# Changing a nanobody against a bacterial ABC transporter

Target, a bacterial ABC transporter (possibly a single domain): MQYQLVLQVPADSLEGFDALLEFEDRLISELAGAGDVDGHDFGSGEINFFIITANPNLAFERCVDLLSHVGLLHHVVAAYRSLNSDEYSVVWPKTFHGEFNVA

Starting nanobody binder, numbered sequentially along the chain: QVQLQESGGGLVQAGGSLRLSCAASGRISRFSLMGWYRQAPGKERELVATIFRSGRKRYADSVRGRFTIARDNAKNTVYLQMNSLNPEDTAVYYCNALAFDVELNELYEYWGQGTQVTVSS

All structures and binding outcomes here are computed predictions, not measurements.

## Design 1: L107Q

Would L107Q tighten or loosen the predicted grip on the target?

Result: Loosen it, so the starting design remains the current lead. Leu107, in the binder's CDR3 loop, rests against the target's Phe60 and Trp92, whereas the glutamine variant has no reliable bound structure. A polar amide is probably a poor partner for these aromatic rings.

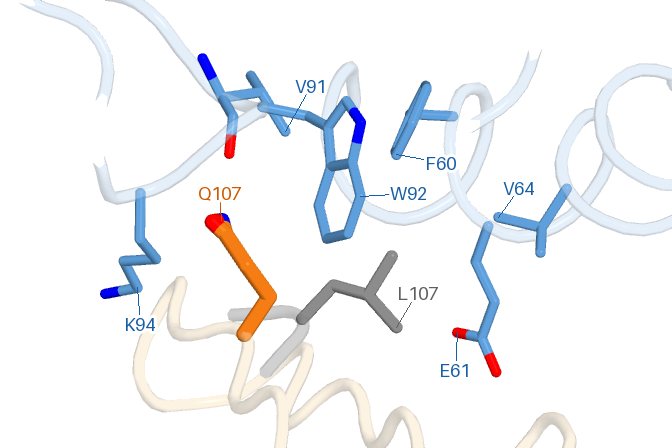
L107Q near target Phe60 and Trp92, with the old side chain gray, the new one orange and target residues blue. These views use one predicted model apiece and draw its polar contacts as dashes; a bond that most other predictions lack is treated as absent in the text.

## Design 2: S32E

Would S32E be expected to hurt the binder's grip?

Result: Yes, it is predicted to weaken binding. Ser32 in CDR1 hydrogen-bonds to the target's Glu61 and sits against it. With glutamate, the binder's placement becomes uncertain, plausibly because a longer, negative side chain crowds and repels that acid.

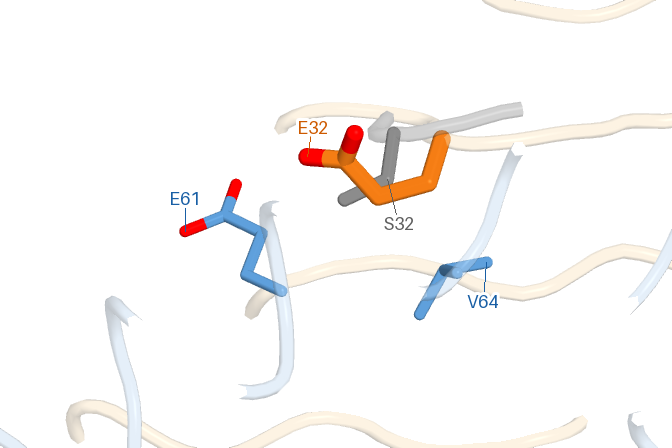
S32E beside target Glu61 and Val64.

## Design 3: E106R

Put plainly, does E106R help or harm predicted binding?

Result: It harms it. Glu106 in CDR3 forms a salt bridge with the target's Lys94, and no convincing complex emerges with arginine. Reversing the charge likely turns an attraction into a repulsion.

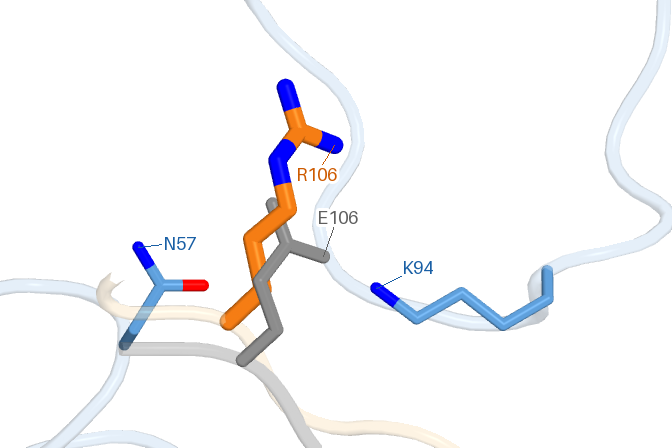
E106R with target Asn57 and Lys94.

## Design 4: R58N

How does predicted affinity respond to R58N?

Result: It falls. Arg58 in CDR2 hydrogen-bonds to the backbone of target Ser68 and lies along both that residue and target His69. The variant cannot be placed with confidence, and asparagine may simply be too short to reach this helix.

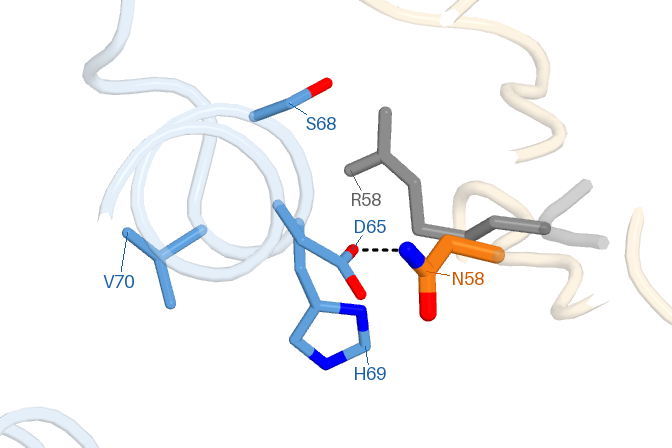
R58N near target Asp65, Ser68 and His69.

## Design 5: R30N

Would R30N tighten or loosen the modelled grip?

Result: Neither, likely, and the current lead stays. Arg30 in CDR1 makes a salt bridge with the target's Glu61, while asparagine finds no lasting contact. That bridge apparently adds little, as often happens when water competes for the charges.

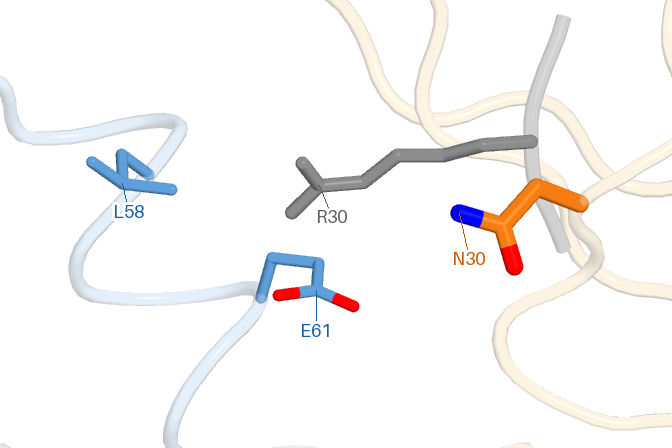
R30N with target Leu58 and Glu61.

## Design 6: L98P

Would the L98P variant hurt the computed hold on the target?

Result: Yes, predicted binding weakens. Leu98 in CDR3 nestles against the target's hydrophobic Val64, Leu73 and Trp92, but the proline variant has no dependable binding position. Proline has less reach and restricts the backbone, and either could spoil the fit.

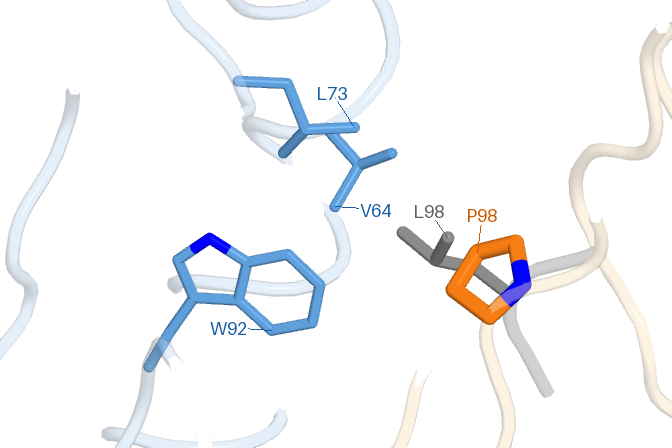
L98P, laid onto the earlier design's pose, with target Val64, Leu73 and Trp92.

## Design 7: L107V

Does L107V help or harm modelled binding?

Result: It harms it. Binder Leu107 leans on the target's Phe60 and Trp92, and with valine the bound arrangement is unclear. Since valine is also hydrophobic, this site seems to need leucine's reach or shape as well as its nonpolar character.

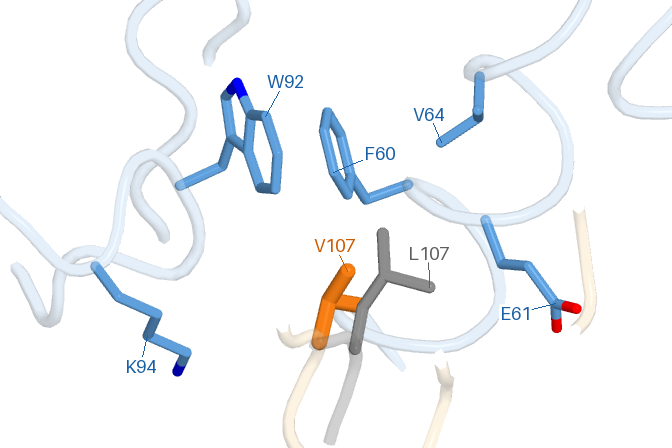
L107V near target Phe60, Glu61 and Trp92.

## Design 8: S32R

What happens to predicted affinity with S32R?

Result: It falls. Binder Ser32 hydrogen-bonds to the target's Glu61, and although arginine could in principle pair with that acid, no trustworthy complex results. Its bulk probably outweighs its complementary charge.

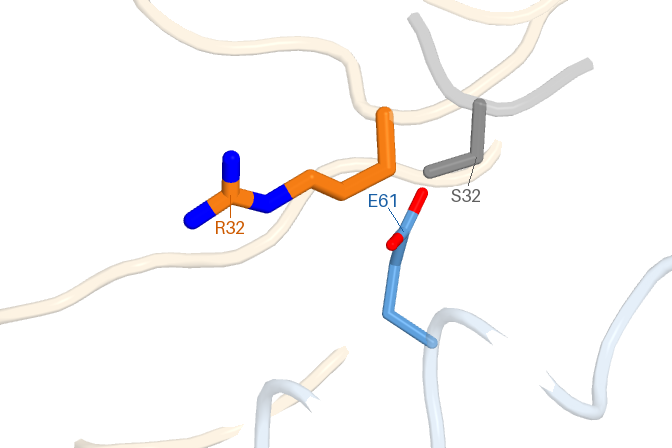
S32R beside target Glu61.

## Design 9: S32N

Is S32N expected to tighten or loosen the grip?

Result: Loosen it. Asparagine can donate a hydrogen bond, as binder Ser32 does to target Glu61, yet the variant's position on the target is unresolved. With acidic, basic and neutral replacements all faring worse, size or geometry looks like the constraint.

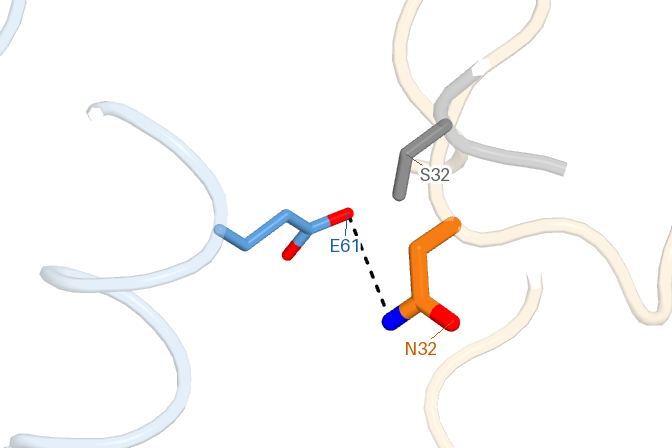
S32N with target Glu61.

## Design 10: F100G

Would F100G hurt the binder's predicted grip?

Result: Yes, binding is expected to weaken. Phe100 in CDR3 lies across the target's Asn57, Leu58 and Glu61, while the glycine variant has no well-defined bound position. Glycine removes the ring covering this helical surface and may also make the loop floppier.

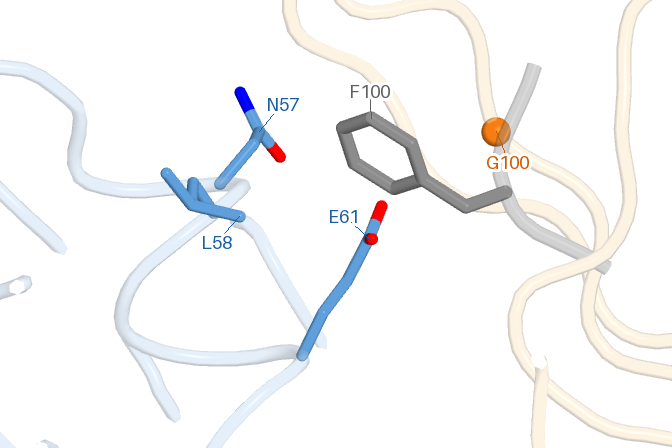
F100G near target Asn57, Leu58 and Glu61.

## Design 11: F100N

In plain terms, does F100N help or harm computed binding?

Result: It harms it. The ring of binder Phe100 again leaves target Asn57, Leu58 and Glu61, and the resulting complex is too uncertain to interpret. Alongside the glycine result, this suggests that a broad nonpolar side chain matters here.

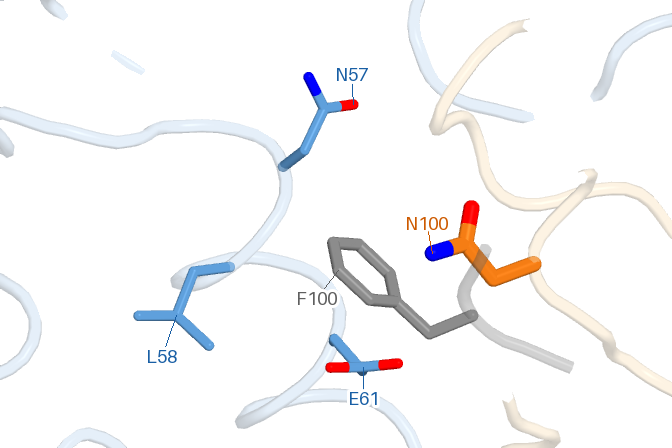
F100N with target Asn57, Leu58 and Glu61.

## Design 12: F52H

How does F52H affect predicted affinity?

Result: It rises sharply, and this design becomes the current lead. Histidine in CDR2 sits against the target's Asp65 as phenylalanine does, and binder Tyr108 gains contact with target Lys94. A polar ring plausibly suits a carboxylate better than a hydrocarbon ring. No new hydrogen bond or salt bridge appears at this position, however, so the contacts do not fully explain the size of the gain.

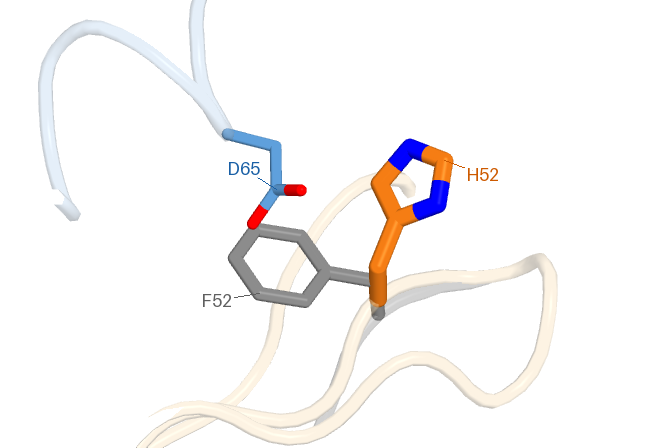
F52H beside target Asp65.

## Design 13: L98V

With F52H in place, would L98V tighten or loosen the predicted grip?

Result: Loosen it, so binder Leu98 stays. Both leucine and valine touch the target's Val64 and Trp92, so contacts alone do not explain the drop. Valine, shorter than leucine just as proline is, may fill the space less snugly.

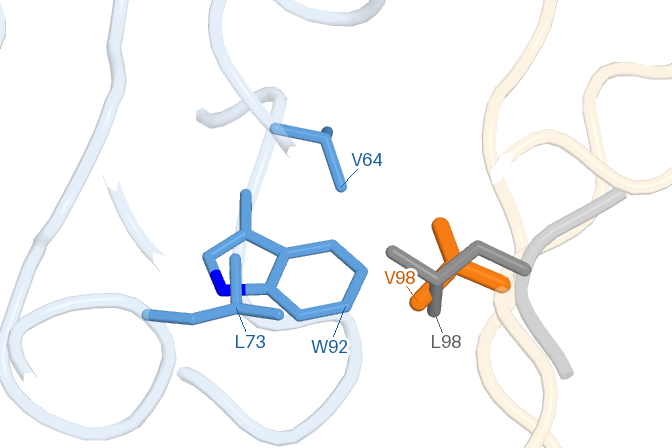
L98V near target Val64, Leu73 and Trp92.

## Design 14: S32R

Would S32R hurt the modelled grip now that the current lead carries F52H?

Result: Yes, predicted binding weakens greatly. Binder Ser32 still hydrogen-bonds to target Glu61 in the current lead, and arginine again leaves the bound structure in doubt. The histidine apparently does nothing to make room for a large side chain here.

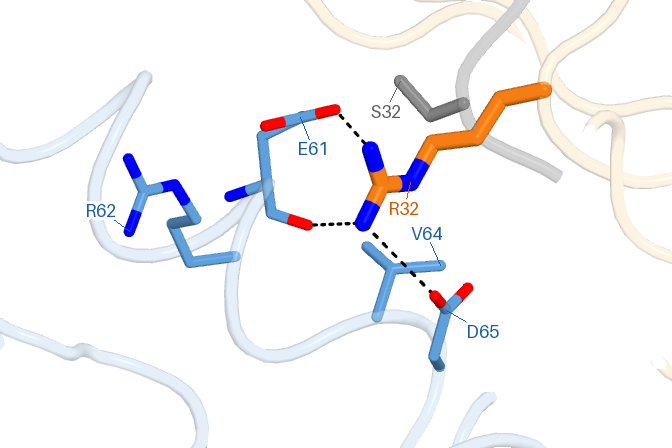
S32R with target Glu61, Arg62, Val64 and Asp65.

## Design 15: R30Y

Does R30Y help or harm predicted binding?

Result: It helps, and F52H+R30Y becomes the current lead. Binder Tyr30 rests against the target's Glu61, replacing arginine's salt bridge, and binder Arg53 loses its own bridge to that glutamate. Because asparagine makes no lasting contact and brings no gain, the benefit probably comes from the ring's packing rather than from removing the charge.

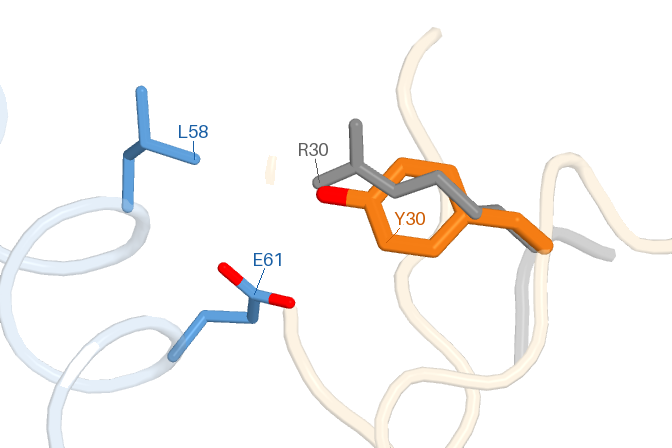
R30Y near target Leu58 and Glu61.

## Design 16: S32T

What does S32T do to predicted affinity?

Result: Affinity holds steady in the prediction, and the change is not carried forward. Threonine keeps serine's hydrogen bond and close contact with target Glu61. Binder Tyr30 gains a hydrogen bond to that glutamate, while binder Leu33 loses touch with target Val64. A small side chain with a hydroxyl seems to be what fits.

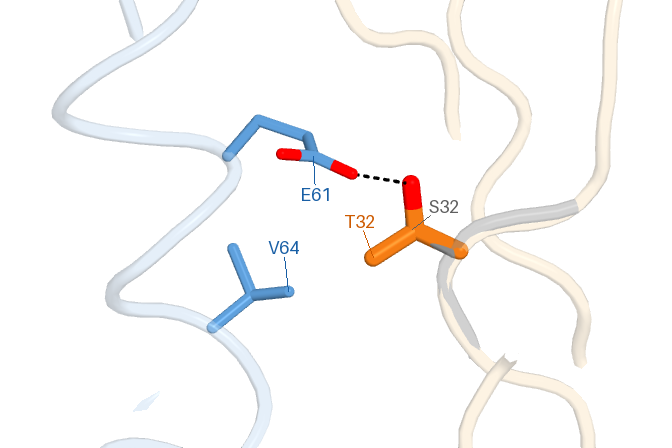
S32T beside target Glu61 and Val64.

## Design 17: L107I

Would L107I tighten or loosen the computed grip?

Result: Loosen it, leaving the current lead unchanged. Isoleucine keeps leucine's contacts with target Phe60 and Glu61 but misses Trp92. Binder Leu33 also loses its packing against target Val64 and Asp65, as does binder Arg58 against Asp65. Isoleucine, like valine, branches close to the backbone, which may shift how the binder sits.

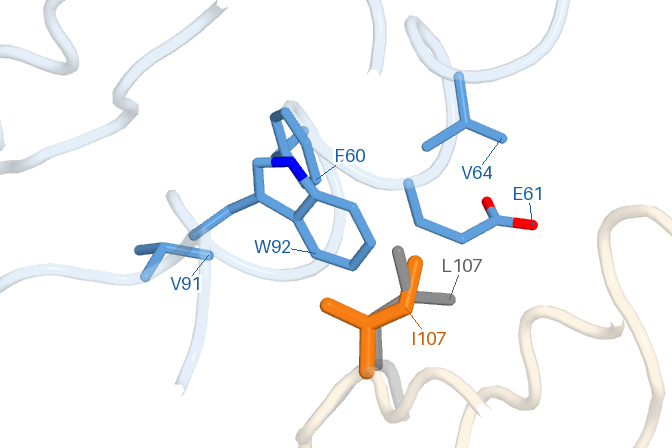
L107I near target Phe60, Glu61 and Trp92.

## The final design

The best design overall is F52H+R30Y, predicted to bind far better than the start and with a confidently modelled interface.

Its sequence: QVQLQESGGGLVQAGGSLRLSCAASGRISYFSLMGWYRQAPGKERELVATIHRSGRKRYADSVRGRFTIARDNAKNTVYLQMNSLNPEDTAVYYCNALAFDVELNELYEYWGQGTQVTVSS

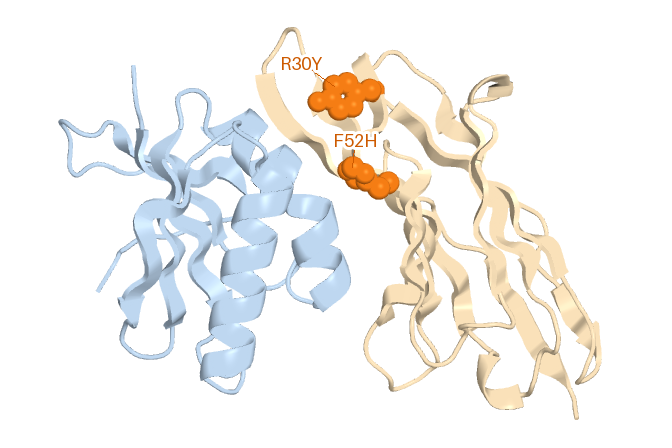
The whole F52H+R30Y complex, with the target pale blue, the binder pale orange and the changed side chains as orange spheres.

## What this target wants from a binder

The predictions favor a hydrophobic CDR3 core of specific shape. Binder Leu98 meets target Val64, Leu73 and Trp92, binder Leu107 meets target Phe60, Glu61 and Trp92, and binder Phe100 covers target Asn57, Leu58 and Glu61. Shorter, polar or differently branched replacements fare worse wherever they are tried in this core.

Along the target's acidic helix, the predictions favor rings with polar groups: binder His52 against target Asp65, and binder Tyr30 against target Glu61. Binder position 32 suits a small hydroxyl side chain, either serine or threonine, with glutamate, asparagine and arginine best avoided.

They also favor keeping binder Glu106 opposite target Lys94, and the long binder Arg58, which in the final design touches target His69 and forms a salt bridge with target Asp65. Reversing the first charge or shortening the second residue to asparagine weakens predicted binding.